# Designing a minibinder against valine--tRNA ligase

A methionine on one of the target's helices meets both helices of the starting binder, at a site rich in leucine, isoleucine and valine. The target is valine--tRNA ligase from a marine sediment metagenome, and the binder has 66 residues.

Target: MRSEMGVAPEKRIDLYLKSPHKEKLNLLRENRSYIANLVRTEKLIIGEKIAKPTGSISSLVDDIDIFIPLKSQRGFDKERKRLKENLATIEKELKNLEKKLLSKDFIRKAPSEIVRKEKKKNSSLRSRAGKLKRMLREIQKI

Starting binder: MSILIYPLALLLVPALIKILIKQSAKSSKGGGSRRRSRRRLRRAIERAYRDFVREFRRAARRARRR

Predicted structure:
């Protein structure tokens, strides 16, 4: 019975936020508790001069470097593979559903409610595929 | 066991920082109703985060199943 806010309760990360700009550092420090709670950090380091931790993944936004030390690279690669497989499955389902919705035989023979359900499923799958593609892009920056 | 938190952090932290910077710029320009706008914006961020976590967990579960 885990919280939906949650990644698992035992899973906290260390987060390093580096910027050469004092105004941005002050802003991050003012929101330290908000960031730590929302992201579920164990250690949150905010500073001007931070060396990239060994074995960390990194990102950059508005001149703020973001470093996240990895505890297991092998597990991370496994999750990346899982997301790629899920996306491929959804794209295959989308292709099949689009083929069905273009079929005159299906449109003519199927009840209107069934056709509407399939169109709604198609829209839902497109939204999910988009979200998964964004997740993969962020993971691949590692 | 699960390391799904790292992909979530990579997606959430940049978005959160962009919003904090945008919110700070608005505050320096303005007056009284900005606290209400900031609260509304923070709630929208939290909602988007929850939705994203839900989709990520769903994707991970589907990948484990066949």
């Amino acid at each position: 019975m885990r919280s939906e806010m949650g990644v698992a309760p035992e899973k906290r990360i260390d987060l390093y936020l580096k910027s050469p700009h004092k105004e941005k550092l002050n802003l991050l420090r003012e929101n330290r508790s908000y960031i730590a709670n929302l992201v579920r950090t164990e250690k949150l380091i905010i500073g001007e001069k931070i060396a990239k931790p060994t074995g960390s993944i990194s990102s950059l936004v508005d001149d703020i470097d973001i470093f996240i030390p990895l505890k297991s690279q092998r597990g991370f690669d496994k999750e990346r593979k899982r997301l790629k497989e899920n996306l491929a499955t959804i794209e295959k389902e989308l292709k099949n559903l689009e083929k069905k919705l273009l079929s005159k035989d299906f449109i003519r023979k199927a009840p209107s409610e069934i056709v509407r359900k399939e169109k709604k499923k198609n829209s839902s799958l497109r939204s999910r595929a988009g979200k998964l593609k964004r997740m993969l892009r962020e993971i691949q920056k590692i | 066991m699960s390391i799904l938190i790292y992909p979530l952090a990579l997606l959430l932290v940049p978005a959160l920082i962009k919003i904090l910077i945008k919110q700070s710029a608005k505050s320096s320009k303005g007056g009284g109703s900005r606290r209400r706008s900031r609260r509304r914006l923070r709630r929208a961020i939290e909602r988007a985060y929850r939705d994203f976590v839900r989709e990520f967990r769903r994707a991970a579960r589907r990948a484990r199943r066949r």

All structures and binding effects here are computed, and only experiments could confirm them. Each step makes substitutions in the parent, the best design so far, which stays the same unless a replacement is named.

## The hydrophobic face of helix 1

Q: What does Pro7Trp/Leu10Ile/Leu20Met do to the starting binder?

A: Predicted affinity barely moves. Trp7 trades target Phe76 for Glu79, Leu83 and Met135, and Met20 adds target Leu27 and Leu28. Ile10 gains target Ile68 but loses Glu138 and Ile142, so gains and losses may cancel.

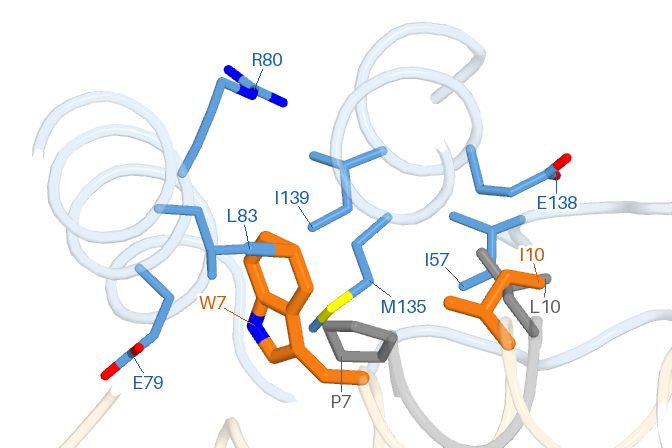
Leu10Ile and Pro7Trp, with old side chains gray, new ones orange, and target residues including Ile57 and Met135 blue. Dashes in these pictures mark polar contacts in a single prediction; the text goes by what most predictions agree on, which may be fewer bonds.

Q: How does Ala9Leu/Tyr49Gln/Arg57Phe fare?

A: It is predicted to be harmful. In the parent, Ala9 grazes target Ile13 and Ile68, Tyr49 rests on target Leu38, and Arg57 has no lasting partner. The variant cannot be placed reliably, so crowding by Leu9 and lost aromatic packing are only possibilities.

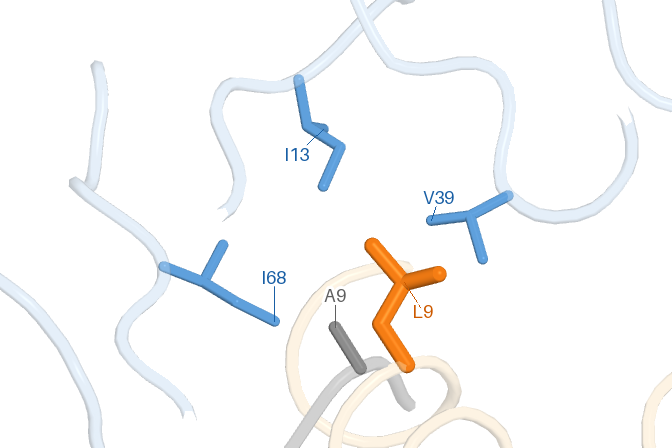
Ala9Leu beside target Ile13, Val39 and Ile68.

Q: What follows from Leu12Phe/Pro14Ala/Ile45Leu?

A: Predicted affinity rises sharply, and this becomes the parent. The binder shifts, with Phe12 covering target Leu38 and Val39 as leucine did. Ala14 only brushes target Val61 and Ile66, where proline packed, while Leu45 settles against target Leu38. A broader side chain and a more regular helix may both help, but neither is tested alone.

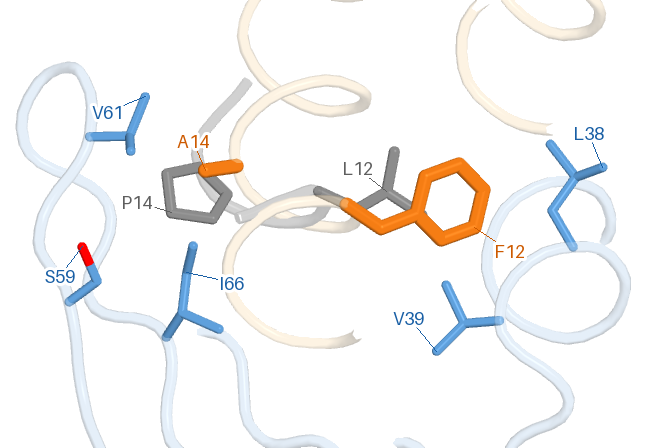
Leu12Phe and Pro14Ala with target Leu38, Val39, Val61 and Ile66.

## Around target Leu70, Glu79 and Arg128

Q: What is the effect of Tyr6Gln/Lys18Asn/Arg62Glu?

A: It is predicted to destabilize the complex greatly. The parent sets Tyr6 against target Ile68 and Leu70, with a hydrogen bond to the Lys71 backbone. Its Lys18 meets target Val61, and its Arg62 bonds to target Asn86. No dependable pose emerges, though losing the ring is a plausible cause.

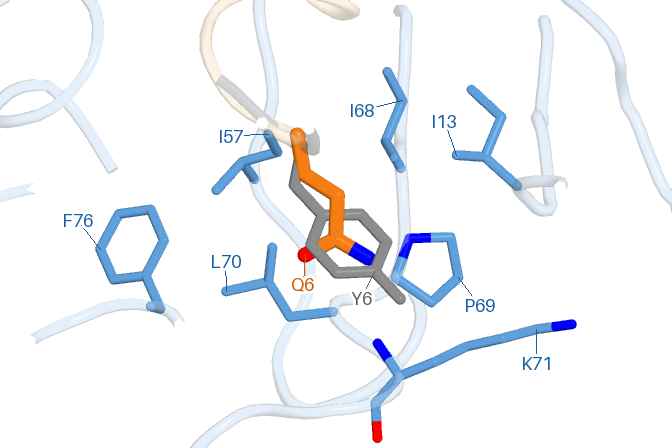
Tyr6Gln among target Ile68, Leu70 and Lys71.

Q: And Tyr6Asp/Leu20Phe/Arg62Lys?

A: Predicted affinity falls steeply, again without a trustworthy pose. Charged aspartate probably suits the tyrosine's nonpolar neighbors poorly. However, the step also replaces Leu20, which lies on target Leu27, Asn31 and Ile35, and the arginine bonded to target Asn86.

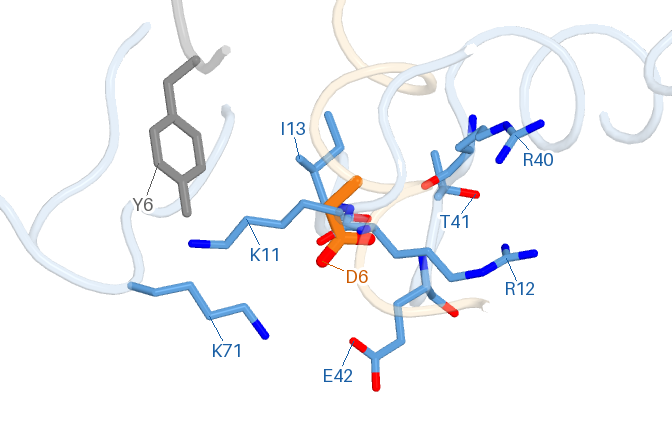
Tyr6Asp, laid onto the parent's pose, near target Lys11, Ile13 and Lys71.

Q: What happens with Ile3Phe/Arg62Glu?

A: The pair is predicted to be harmless, with no clear gain. Phe3 keeps target Phe76 and Glu79 and adds Ser72 and Gly75. Glu62 gives up target Asn86 but turns a like-charge approach to Arg128 into a salt bridge. Binder Leu45 leaves target Leu38, and these exchanges may balance.

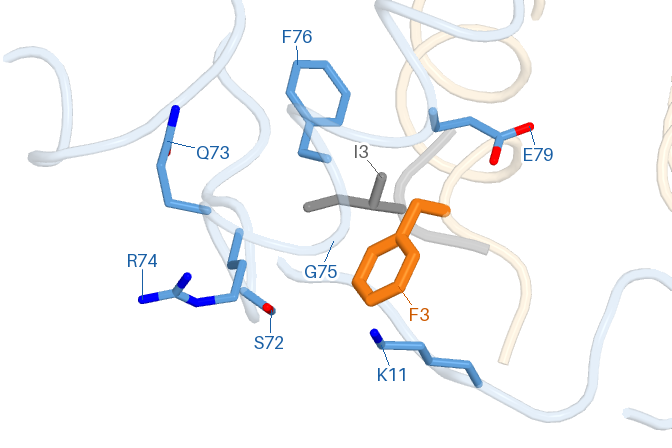
Ile3Phe with target Ser72, Gly75, Phe76 and Glu79.

Q: How does Tyr6Leu/Phe12Ile/Arg62Glu compare with the parent?

A: It is predicted to diminish binding severely, leaving the pose uncertain. Since Glu62 is tolerated in the previous step, suspicion falls on the rings removed from target Ile68/Leu70 and Leu38/Val39. Hydrophobicity without the same shape may not suffice.

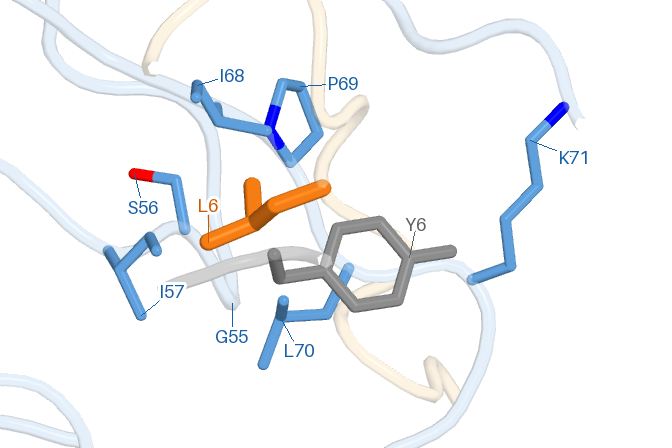
Tyr6Leu, laid onto the parent's pose, near target Ile57, Ile68 and Leu70.

## The binder's N-terminus

Q: What does Met1Trp do alone?

A: Predicted affinity falls. Met1 skims target Glu10 and Lys11, whereas the bulky tryptophan finds no steady partner. Elsewhere, binder Val53 meets target Val7, and binder Arg66 nears target Arg82, possibly adding repulsion.

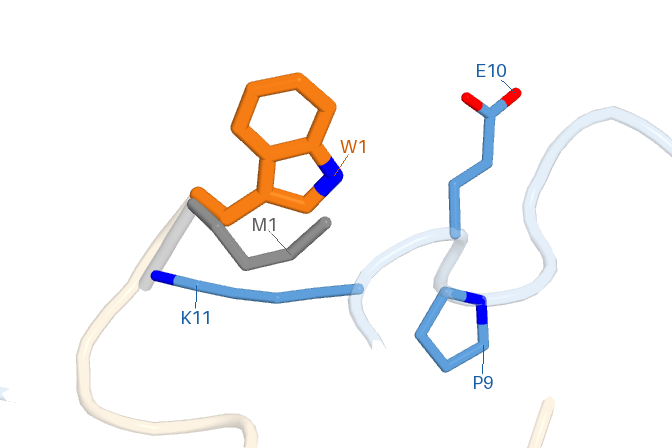
Met1Trp beside target Pro9, Glu10 and Lys11.

Q: What about Ser2Lys?

A: This substitution is predicted to be harmful. Serine lightly touches target Glu79, but lysine forms no salt bridge with it, and binder Val53 gains target Val7. These small changes do not explain the result.

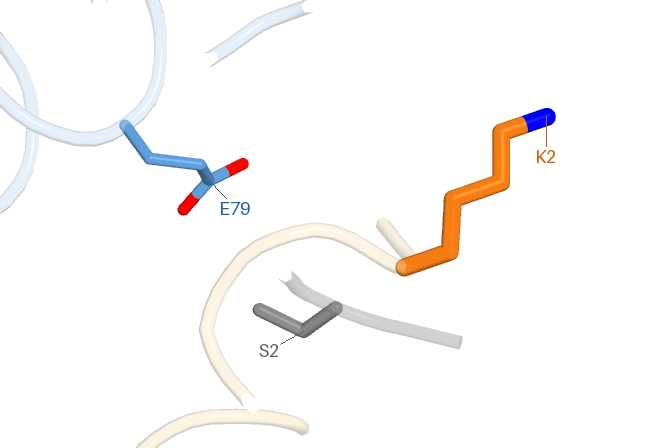
Ser2Lys near target Glu79.

## The middle of the interface

Q: Where does Phe12Asn/Lys18Arg/Arg62Glu lead?

A: Predicted affinity falls a long way. Arg18 retains target Val61 and Glu62 pairs with target Arg128, but small, polar Asn12 abandons target Leu38 and Val39, probably the main cost. Binder Ile5, Phe52 and Phe56 also release target Pro9.

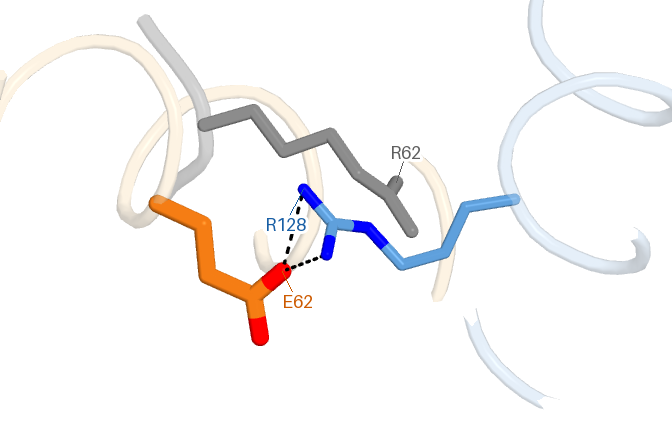
Arg62Glu and target Arg128, with the parent laid onto the new pose.

Q: What comes of Lys18His/Tyr49Phe?

A: The pair is predicted to destabilize the complex markedly. His18 exchanges packing on target Val61 for a hydrogen bond to Asp62, while Phe49 loses target Met5 and Leu38 as the binder moves. Either lysine's long chain or tyrosine's hydroxyl might help maintain the parent's position.

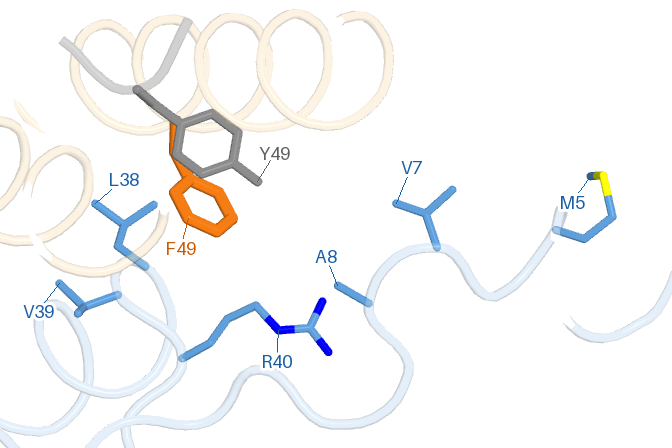
Tyr49Phe with target Met5, Val7 and Leu38.

Q: How does Leu4Asp/Leu11Val/Phe12Leu turn out?

A: It is predicted to be very harmful. In a shifted pose, Asp4 forms a salt bridge with target Arg82 but forfeits Glu79, Leu83 and Met135. Val11 also loses target Met135, and Leu12 loses target Leu38 and Val39. The charge pair seems a poor replacement for so much nonpolar packing.

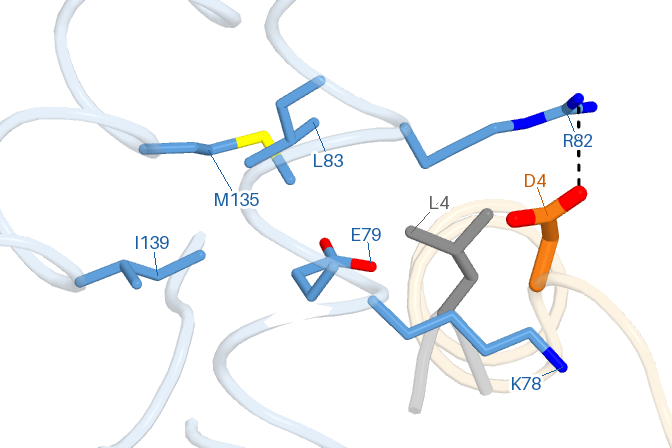
Leu4Asp among target Glu79, Arg82, Leu83 and Met135.

Q: What does Leu10Ile do by itself?

A: Predicted affinity holds about level. Both isomers touch target Ile57, Ser58, Ser59, Ile66, Ile68 and Glu138, suggesting that this surface accepts either branching pattern.

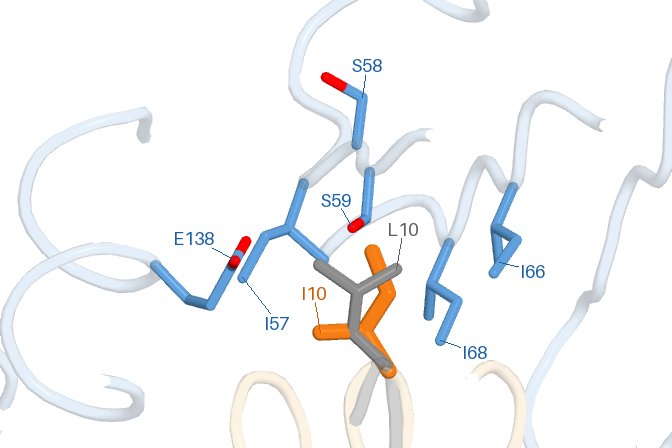
Leu10Ile against target Ile57, Ile66, Ile68 and Glu138.

## Helix 2 and the interface edges

Q: What results from Leu41Glu/Arg57Leu/Ala63Ser?

A: The step is predicted to diminish binding. Glu41 loses a glancing touch on target Asn31, Leu57 loses target Val7, and Ser63 brushes target Asn86 instead of Arg82. Other contacts with target Met5 and Pro9 disappear, so a looser hold on that N-terminal segment may contribute.

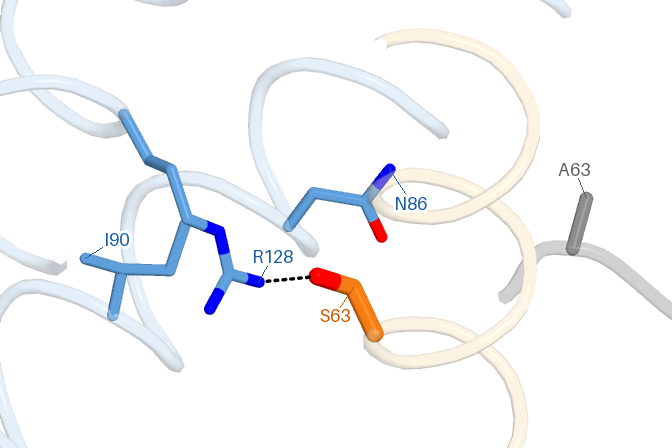
Ala63Ser near target Asn86, Ile90 and Arg128, with the parent laid onto the new pose.

Q: How does the binder respond to Phe12Tyr/Phe52Leu/Phe56Leu?

A: Its predicted affinity falls. The pose changes, and Tyr12 keeps target Val39 but not Leu38. Neither new leucine reaches target Pro9, although Leu56 finds target Leu132. Aromatic faces often stack well on proline, which may account for part of the loss.

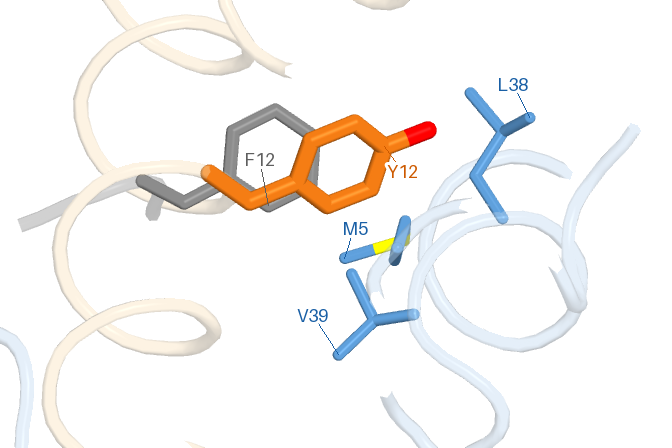
Phe12Tyr beside target Met5, Leu38 and Val39.

Q: And to Phe52Ile/Val53Leu?

A: These substitutions are predicted to destabilize the complex. Ile52 loses target Pro9, and Leu53 lacks valine's faint contact with target Val7. Binder Tyr49 also slips off target Leu38. The missing ring may matter, though its effect is not isolated.

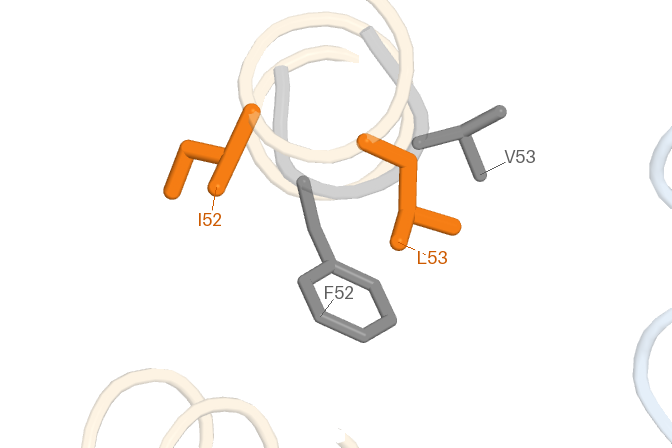
Val53Leu and Phe52Ile, with the parent laid onto the new pose and no target residue close enough to draw.

Q: What does Ile3Leu change?

A: It is predicted to boost binding and is carried forward. Leu3 keeps target Phe76 and Glu79 and adds Gly75, although binder Tyr6 loses its hydrogen bond to the target Lys71 backbone. Phenylalanine also reaches Gly75, with no net benefit alongside Glu62, so leucine's shape or helix preference may be what counts.

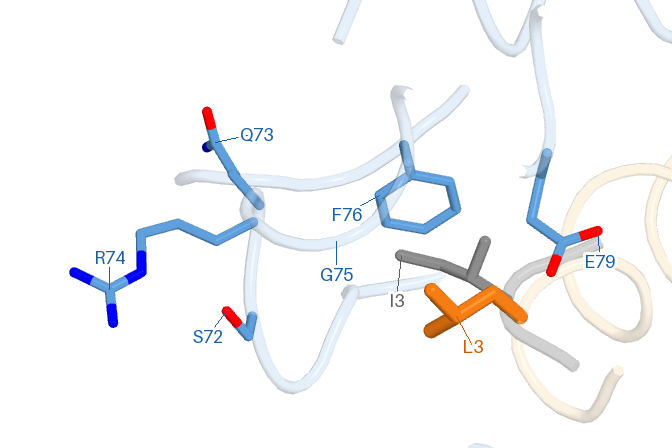
Ile3Leu with target Gly75, Phe76 and Glu79.

Q: What is the effect of Val53Ile/Phe56Tyr?

A: The pair is predicted to be helpful, and both are kept. Ile53 contacts target Ala8 in place of Val7, Tyr56 preserves the ring on target Pro9, and binder Arg57 leaves target Val7. The larger side chains may fit this loop better, but their contributions cannot be separated.

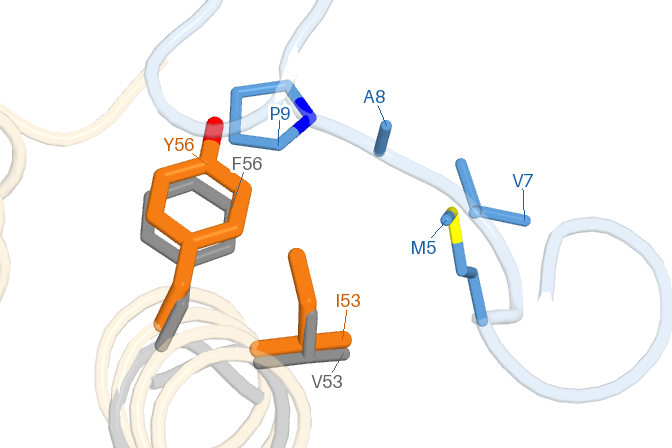
Val53Ile and Phe56Tyr beside target Met5, Val7, Ala8 and Pro9.

## The whole interface

The best design carries Ile3Leu/Leu12Phe/Pro14Ala/Ile45Leu/Val53Ile/Phe56Tyr. Its interface is modelled with confidence, and its predicted binding is far better than the starting binder's.

Final binder: MSLLIYPLALLFVAALIKILIKQSAKSSKGGGSRRRSRRRLRRALERAYRDFIREYRRAARRARRR

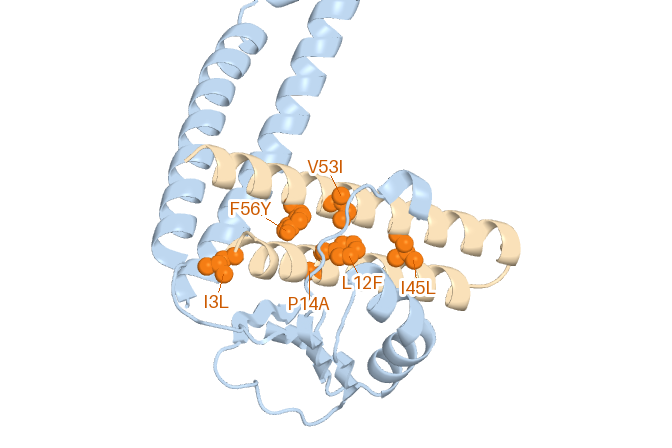
The final complex, with the target pale blue, the binder pale orange and side chains that differ from the start as orange spheres.

The predictions favor a largely hydrophobic helix 1, with Tyr6 on target Ile68 and Leu70 and Phe12 on target Leu38 and Val39. Around these rings, they favor Leu3 by target Phe76, Leu4 and Leu11 on target Met135, and leucine or isoleucine at position 10. Ala14 and Leu45 are supported only together with Phe12. On helix 2, they favor Tyr49 against target Met5 and Leu38, Ile53 by target Ala8, and aromatics at 52 and 56 on target Pro9.

The predictions argue against tryptophan at position 1 and lysine at 2. With less certainty, since the substitutions come in groups, they also disfavor smaller or more polar side chains at 6, 12 and 49, and giving up broad hydrophobic packing for a salt bridge.